Antibody recognition of a nucleotidyltransferase family protein from Duncaniella

A helical surface that mixes exposed hydrocarbon with charged side chains poses a double problem: a binder must cover the nonpolar groups without leaving nearby charges buried and unpaired. Such a site, on a nucleotidyltransferase family protein from an uncultured Duncaniella species, was the target of an antibody Fv. All structures and binding effects described here were computed, not measured.

Target: MKLIERHIQAILELCRKYKVKALYVFGSILTTRFNADSDVDFAVSFDKSRLTLDAYAENFFSFQFELEAIFKRRVDLVCYDAISNPVFRKEIDETKYQLYG

Starting Fv: VH: DVQLQESGPSLVKPSQTLSLTCSVTGDPKTVTGVSWIRKFPGNRLEYMGFVDYRDFIKYNPSLKSRISITRDTSKNQYYLDLNSVTTEDTATYYCANAYADYWGQGTLVTVSA VL: DIVLTQSPATLSVTPGNSVSLSCRASQSVGSSLHWYQQKSHESPRLLIKYASTRESGIPSRFSGSGSGTDFTLSINSVETEDFGMYFCQQTYNWPWTFGGGTKLEIK

In silico complex, binder last:
């Protein structure tokens, strides 16, 4: 979590820029196992009512790219609203921490 | 650490294609992609485009039909092709990592008949 | 395209004095504004990212401030190795754009 806190203002600005509805962090960054080689795991919801299909895809990849630029490491980004696996959904819902929205 | 080096011709004739290579050394997991940026005479900088490890690509609209950025992951090389060049394309061409926090040395390309 | 206007175009300073360089954007870029230094015969070097975050290895005499449309790079107690060109860059909207630069030179 200290890595997130260090960059929180940049992350919040990106959320506003890309019209993010909600942003969550989950996985190892919330644990003591997080290290310099760990990926940062995010789940995002976009306000789809304000985006065309092409703009939605562009926003998803651009948002992921800019998160990676902030952290200087690969970021795993999933669309929260598109999670269909109930085991994965439950795991995220039990461990996630909301950063925006 | 990651190191980048541009290579290619220093002189290109008008109407030809300018082709440059960016050779990248360093841990493949830390190489997230390459940006191409050029500096014109008179110190004006232009962000030409980038490609990342997912093949997410953006091109500057001012170059859109003329520019192609590609990569060969087996060689850890990235390529810039700029078609139909004119003397206005004379510049120092840089490759940089995708976030432009570190840059190659640059290579001067002159477009002249 | 977002236009970045840097002022002054040239800034003459005696080493040891402090200076401020201005970058103004034609529309809000939030904090997505970065500062580069380019010395003669060198490649650009990232100094400050996201308005105020100093890049690793950059001396503490460099600092950045601002948000939205008005941004400042400050150099406290300028040293002789600081002379050269300074560019601001925005990454808010594609295409990403650079300012025209400020030349910092010895007075």
């Amino acid at each position: 979590m200290k890595l997130i806190e260090r960059h929180i203002q940049a992350i919040l600005e990106l959320c506003r820029k890309y019209k993010v509805k909600a942003l969550y962090v989950f996985g190892s960054i919330l644990t003591t196992r997080f290290n310099a080689d760990s990926d940062v795991d995010f789940a995002v919801s976009f306000d789809k009512s304000r985006l065309t299909l092409d703009a939605y895809a562009e926003n998803f990849f651009s948002f992921q790219f800019e998160l990676e630029a902030i952290f200087k490491r690969r970021v795993d980004l999933v669309c929260y609203d598109a999670i269909s696996n109930p085991v994965f959904r439950k795991e995220i819902d039990e461990t996630k921490y909301q950063l925006y929205g | 650490d990651v190191q980048l080096q541009e290579s290619g011709p220093s002189l290109v004739k008008p109407s030809q294609t300018l082709s440059l290579t960016c050779s990248v050394t360093g841990d493949p997991k830390t190489v997230t992609g390459v940006s191409w940026i050029r500096k014109f005479p008179g110190n004006r900088l232009e962000y030409m485009g980038f490609v990342d490890y997912r093949d997410f690509i953006k091109y500057n609209p001012s170059l859109k039909s003329r520019i192609s950025i590609t990569r060969d992951t087996s060689k850890n090389q990235y390529y810039l092709d700029l078609n139909s060049v004119t003397t206005e394309d004379t510049a120092t061409y840089y490759c940089a990592n995708a976030y432009a926090d570190y840059w190659g040395q640059g290579t001067l390309v002159t477009v002249s008949a | 395209d977002i236009v970045l206007t840097q002022s002054p175009a040239t800034l003459s300073v005696t080493p040891g004095n402090s200076v401020s360089l201005s970058c103004r954007a034609s529309q809000s870029v939030g904090s997505s504004l970065h500062w580069y230094q380019q010395k003669s015969h060198e490649s650009p070097r990232l100094l400050i990212k996201y308005a105020s975050t100093r890049e690793s290895g950059i001396p503490s005499r460099f600092s950045g401030s601002g948000s939205g449309t008005d941004f400042t790079l400050s150099i406290n107690s300028v040293e002789t190795e600081d002379f050269g060109m300074y560019f601001c860059q925005q990454t808010y909207n594609w295409p990403w754009t650079f300012g025209g630069g400020t030349k910092l030179e010895i007075k």

Numbering is sequential along each chain. Binder residues are marked VH or VL, and unmarked residues belong to the target. Initially, VH surrounded Phe65 and reached Glu58, Glu68 and Lys72, while VL met Glu13, Lys17, Ile70 and Lys72. Each step altered the best design so far, the template, and was compared with it.

1. VH Tyr53Trp with VH Arg54Met ranked far worse. In the template, these CDR-H2 neighbours both held Glu68, the tyrosine by a hydrogen bond and the arginine by a salt bridge. Methionine could supply no charge, and tryptophan placed its donor differently. The variant had no reliable pose, so its contacts were unknown.

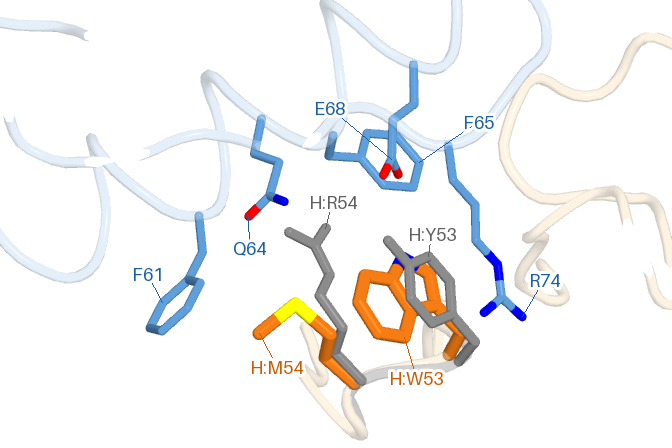
VH Tyr53Trp and Arg54Met overlaid on the template pose near Gln64, Glu68 and Arg74, with old side chains gray, new ones orange and target residues blue. Each close-up shows one of several predicted models, with close polar atoms joined by dashes; only those that persist from model to model count as bonds in the text.

2. VH Asp52Phe and VH Arg54Leu sent computed binding sharply down. The aspartate had lain against Phe65, close to the like-charged Glu68, and the arginine had bonded to Gln64 and Glu68. No dependable complex emerged, perhaps because two hydrophobic groups suited this polar border poorly.

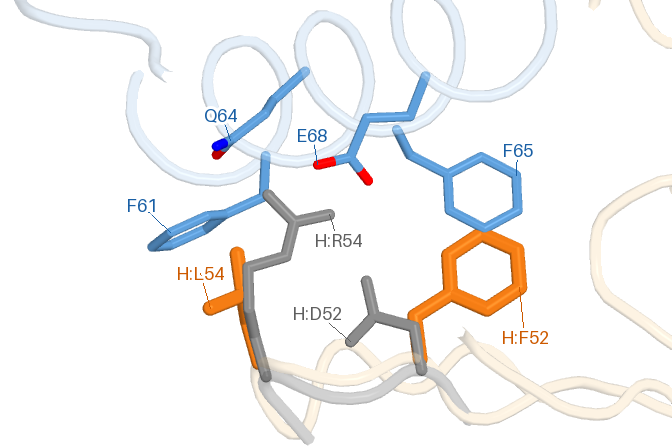
VH Asp52Phe and Arg54Leu overlaid on the template pose near Gln64, Phe65 and Glu68.

3. VH Phe50Ile with VL Tyr50Asp was predicted to impair binding. The isoleucine still touched Phe65, but VH Asp52, Ala98 and Tyr99 no longer did. In CDR-L2, the aspartate met His7, whereas the tyrosine had covered Ile70. Thinner coverage of nonpolar surface probably outweighed a new contact between VL Trp96 and Ala69.

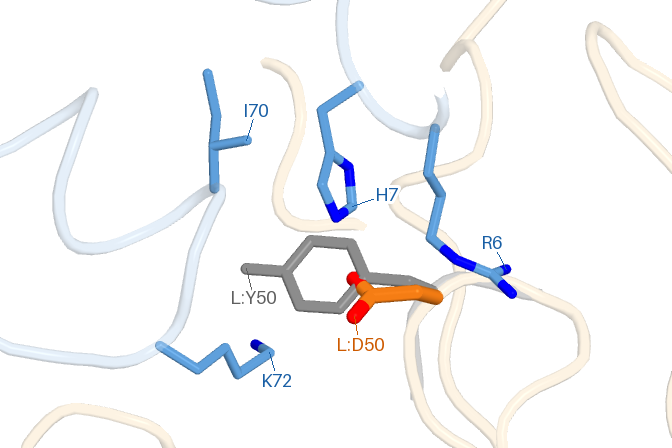
VL Tyr50Asp near His7, Ile70 and Lys72, with the old binder overlaid on the new pose.

4. VH Phe56Leu and VH Asp101Tyr ranked much worse. The CDR-H2 ring had spanned Phe61, Ser62 and Phe65, and the CDR-H3 aspartate had paired with Lys72. Giving up either the broad aromatic face or the charge could explain why the pose became uncertain.

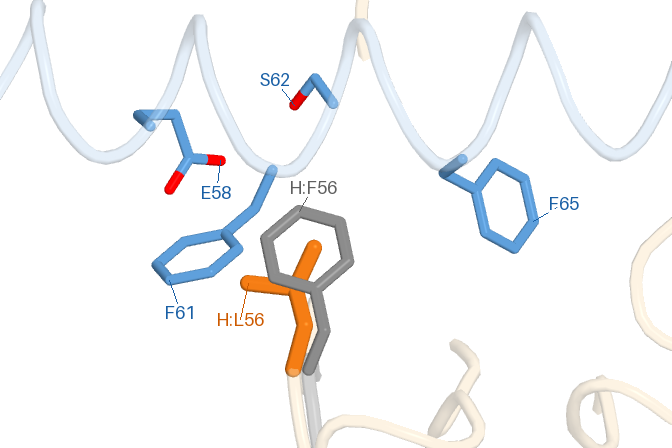
VH Phe56Leu overlaid on the template pose near Phe61, Ser62 and Phe65.

5. VL Gly30Asn with VL Glu55Asp was predicted to be very harmful. The glycine had only grazed Glu13, while the glutamate formed a salt bridge with Lys72. A shorter acid might have fallen short of the lysine, or asparagine might have disturbed CDR-L1, but no credible pose was available to decide.

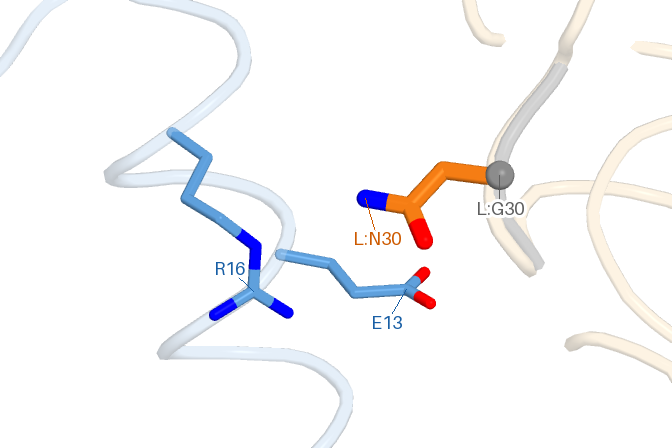
VL Gly30Asn overlaid on the template pose near Glu13 and Arg16.

6. With VH Tyr99Phe, VL Ser31Gly and VL Glu55Thr, computed binding went down. The CDR-H3 ring kept Ala69 but exchanged Phe65 and Glu68 for Glu66. Glycine retained only the backbone hydrogen bond to Glu13, threonine left Lys72, and VH Arg54 lost its salt bridge to Glu68. New hydrogen bonds to His7 and the Phe61 backbone apparently did not compensate.

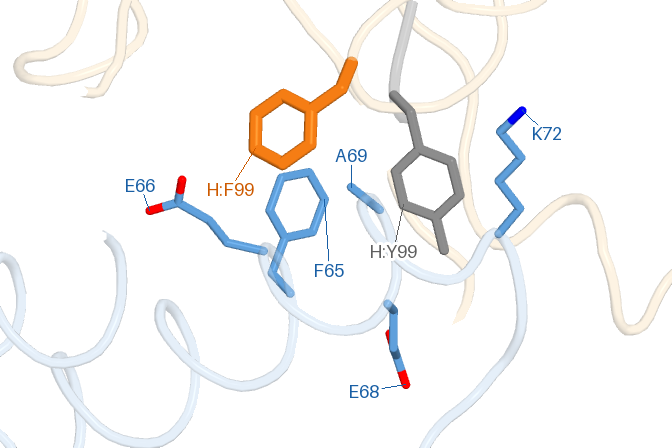
VH Tyr99Phe among Phe65, Glu66, Glu68 and Ala69.

7. VH Tyr53Phe, VH Phe56Val and VH Tyr99Asn together ranked far below the template. They removed a hydroxyl bonded to Glu68 and two rings bordering Phe65. The binder could not be placed with confidence, plausibly because polar and nonpolar contacts were sacrificed at once.

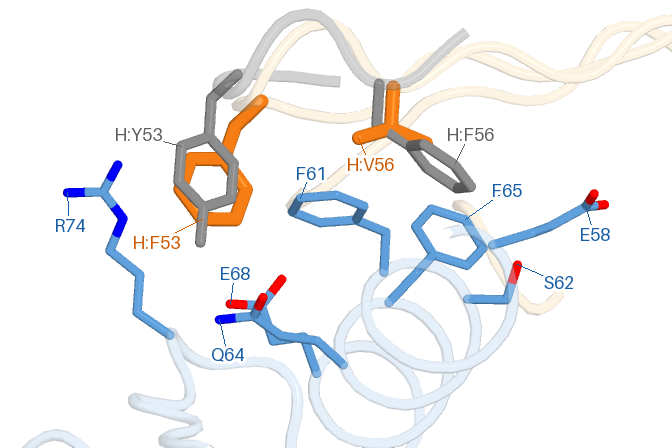
VH Tyr53Phe and Phe56Val near Phe61, Phe65 and Glu68.

8. VH Asp52Pro with VH Lys58Arg was predicted to impair binding severely, leaving no trustworthy pose. Arginine preserved the charge that had paired with Glu58, though in a different shape. Proline, replacing a residue that touched Phe65, may have distorted the CDR-H2 backbone.

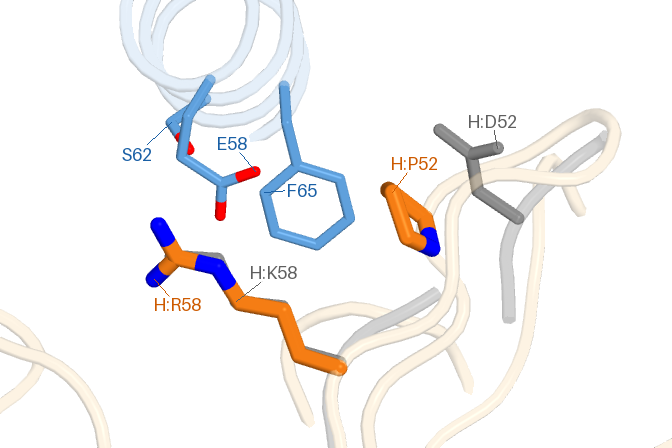
VH Asp52Pro and Lys58Arg overlaid on the template pose near Glu58 and Phe65.

9. Computed binding fell steeply with VH Ala98Gly and VL Thr91Ile. The alanine had rested on Phe65, and the CDR-L3 threonine had bonded to Lys17 through its backbone. Glycine removed a methyl group and added flexibility to CDR-H3, one possible reason that no convincing pose remained.

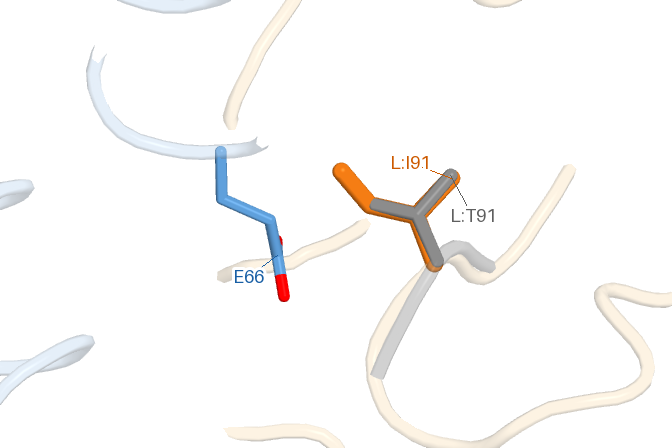
VL Thr91Ile overlaid on the template pose near Glu66.

10. VH Arg54Asp and VL Tyr92Glu ranked far worse. The first put an acid where a base had paired with Glu68, inviting repulsion. The second removed a ring that lay along Lys17. Glutamate might have paired with that lysine, but the complex was too uncertain to tell.

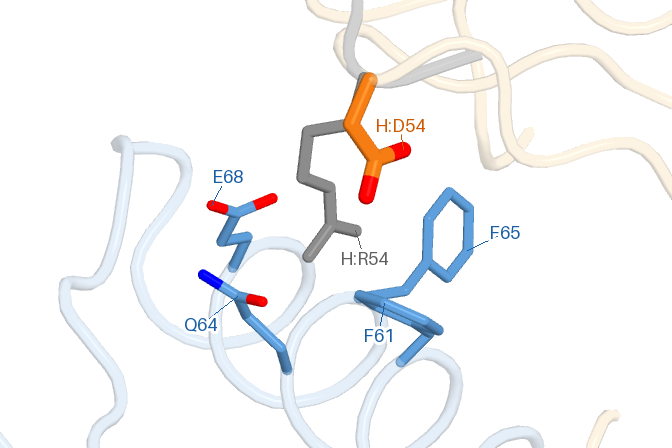
VH Arg54Asp overlaid on the template pose near Gln64 and Glu68.

11. VH Asp52Gly with VH Asp101Arg was predicted to be strongly harmful, and the pose was unresolved. Glycine removed an acid near Glu68 but also a side chain touching Phe65. Arginine turned a partner of Lys72 into a like charge, a likely source of repulsion.

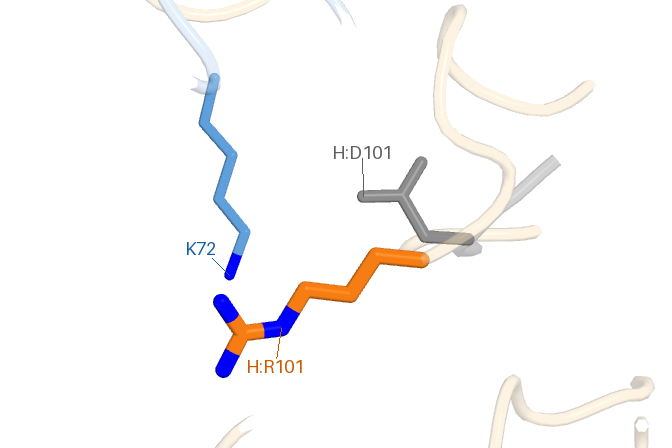
VH Asp101Arg near Lys72.

12. VH Phe56Tyr and VL Ser32Phe ranked better. The tyrosine kept the packing on Phe61, Ser62 and Phe65 and added hydrogen bonds to Glu58 and Ser62. In CDR-L1, phenylalanine reached Glu13 and Leu14, where serine had made no lasting contact. Either gain could have offset the lost backbone bond from VL Thr91 to Lys17. Both changes entered the template.

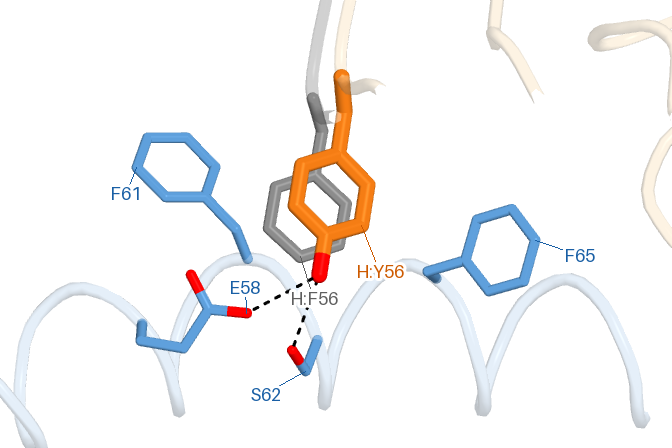
VH Phe56Tyr beside Glu58, Phe61, Ser62 and Phe65.

13. VH Arg54Val with VL Ser31Lys lowered computed binding greatly. Valine could not reproduce the arginine's hydrogen bond to Gln64, and lysine replaced a serine bonded twice to Glu13. A complementary charge on VL was not enough to secure a reliable pose.

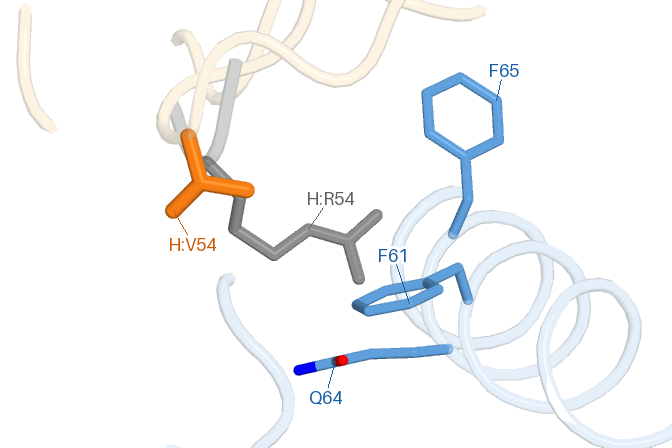
VH Arg54Val overlaid on the template pose near Phe61, Gln64 and Phe65.

14. VH Asp52Asn and VH Ala98Val were predicted to improve binding. Both positions stayed on Phe65. The amide probably relieved repulsion from Glu68 with little change in shape, while valine offered more hydrocarbon. VH Arg54 traded its hydrogen bond to Gln64 for one to the Val75 backbone and a salt bridge with Asp76, and VH Tyr99 left Phe65. The pair was carried forward.

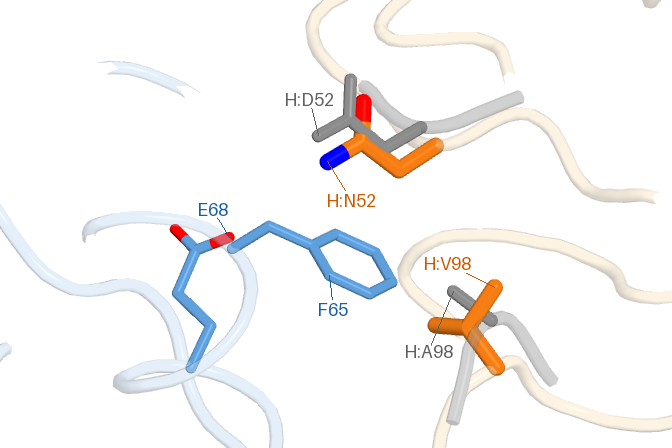
VH Asp52Asn and Ala98Val near Phe65 and Glu68.

15. Computed binding went up with VH Tyr99Thr, VL Tyr92Trp and VL Trp96Tyr. The new tryptophan kept both packing and a backbone bond at Lys17 and extended to Glu13, while VL Phe32 gained Ala10. Elsewhere contact shrank: the threonine kept Lys72 but not Glu68 or Ala69, and VL Tyr96 only brushed Phe65. Wider coverage around Glu13 may have accounted for the gain. All three changes joined the template.

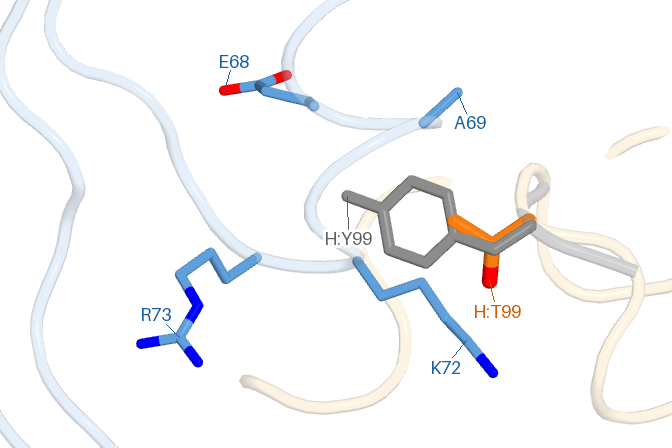
VH Tyr99Thr near Glu68, Ala69 and Lys72.

16. VH Val98Ile, VL Ser31Met and VL Phe32Ile ranked much worse. VH Ile98 still met Phe65, but methionine replaced the hydrogen bonds to Glu13 with packing on Gln9 and Glu13. VL Ile32 hardly reached a surface that the ring had covered from Ala10 to Leu14, and VH Arg54 lost Asp76. The weakened CDR-L1 contacts offered a reasonable explanation.

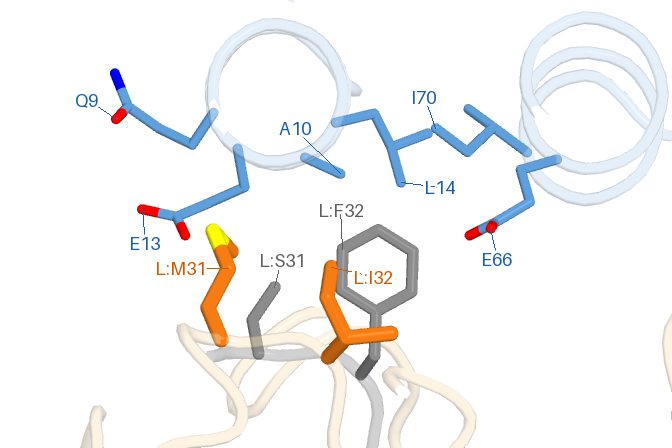
VL Ser31Met and Phe32Ile near Gln9, Ala10, Glu13 and Leu14.

17. VH Lys29Tyr with VL Trp92Asp was predicted to do substantial harm. In CDR-H1, tyrosine settled on Arg74, whereas lysine had merely skimmed Asp37. The aspartate formed a salt bridge with Lys17 but gave up the packing on Glu13 and Lys17, and VL Phe32 lost Ala10. An exposed ion pair seemed a poor substitute for a broad ring.

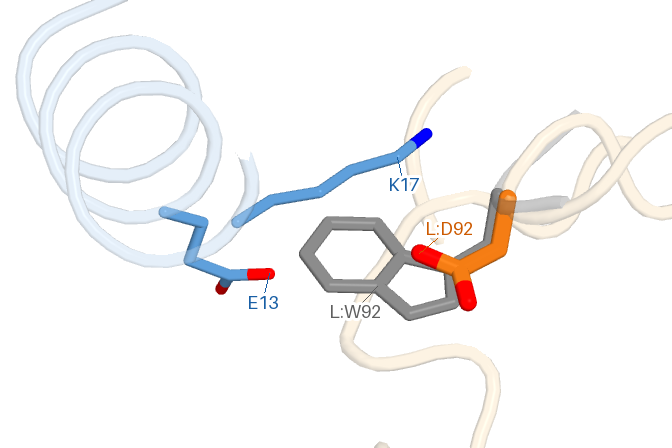
VL Trp92Asp beside Glu13 and Lys17.

18. VH Tyr53His and VL Thr91Arg left the ranking about the same. Histidine reproduced the hydrogen bond to Glu68 and the packing on Glu68 and Arg74, and the arginine, like the threonine, scarcely met Glu66. Small gains at Ala10 and Ala69 accompanied reduced packing on Lys72. The template was kept.

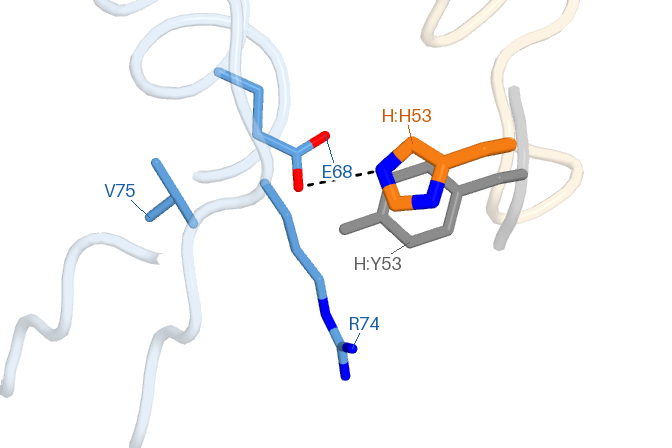
VH Tyr53His beside Glu68, Arg74 and Val75.

The best design came from step 15 and ranked far better than the start, with a confidently predicted interface. It carried VH Asp52Asn, Phe56Tyr, Ala98Val and Tyr99Thr, and VL Ser32Phe, Tyr92Trp and Trp96Tyr.

Best design: VH: DVQLQESGPSLVKPSQTLSLTCSVTGDPKTVTGVSWIRKFPGNRLEYMGFVNYRDYIKYNPSLKSRISITRDTSKNQYYLDLNSVTTEDTATYYCANVTADYWGQGTLVTVSA VL: DIVLTQSPATLSVTPGNSVSLSCRASQSVGSFLHWYQQKSHESPRLLIKYASTRESGIPSRFSGSGSGTDFTLSINSVETEDFGMYFCQQTWNWPYTFGGGTKLEIK

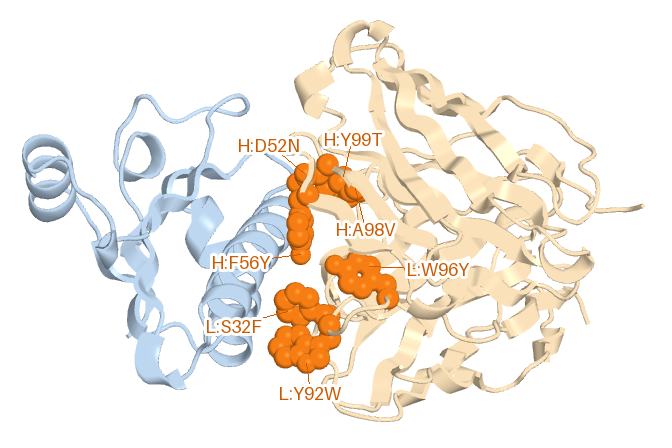
The final complex, with the target pale blue, the binder pale orange and side chains that differ from the start as orange spheres.

Because changes were always combined, the preferences at individual positions remained inferences. The predictions favored enclosing Phe65 with VH Phe50, a neutral VH Asn52, a compact VH Val98 and VH Tyr56, whose hydroxyl also served Glu58 and Ser62. They favored large rings at VL 32 and 92 over the Ala10 to Lys17 stretch, and VL Tyr50 on Ile70.

Around this packing, the charged residues were best met by VH Arg54 for Glu68 and Asp76, tyrosine or histidine at VH 53 for Glu68, VH Lys58 for Glu58, VL Ser31 for Glu13, and VH Asp101 with VL Glu55 for Lys72. The predictions argued against removing or reversing these charges, replacing the polar partners with hydrocarbon, and exchanging the rings at VH 56, VL 32 or VL 92 for small aliphatic or acidic side chains.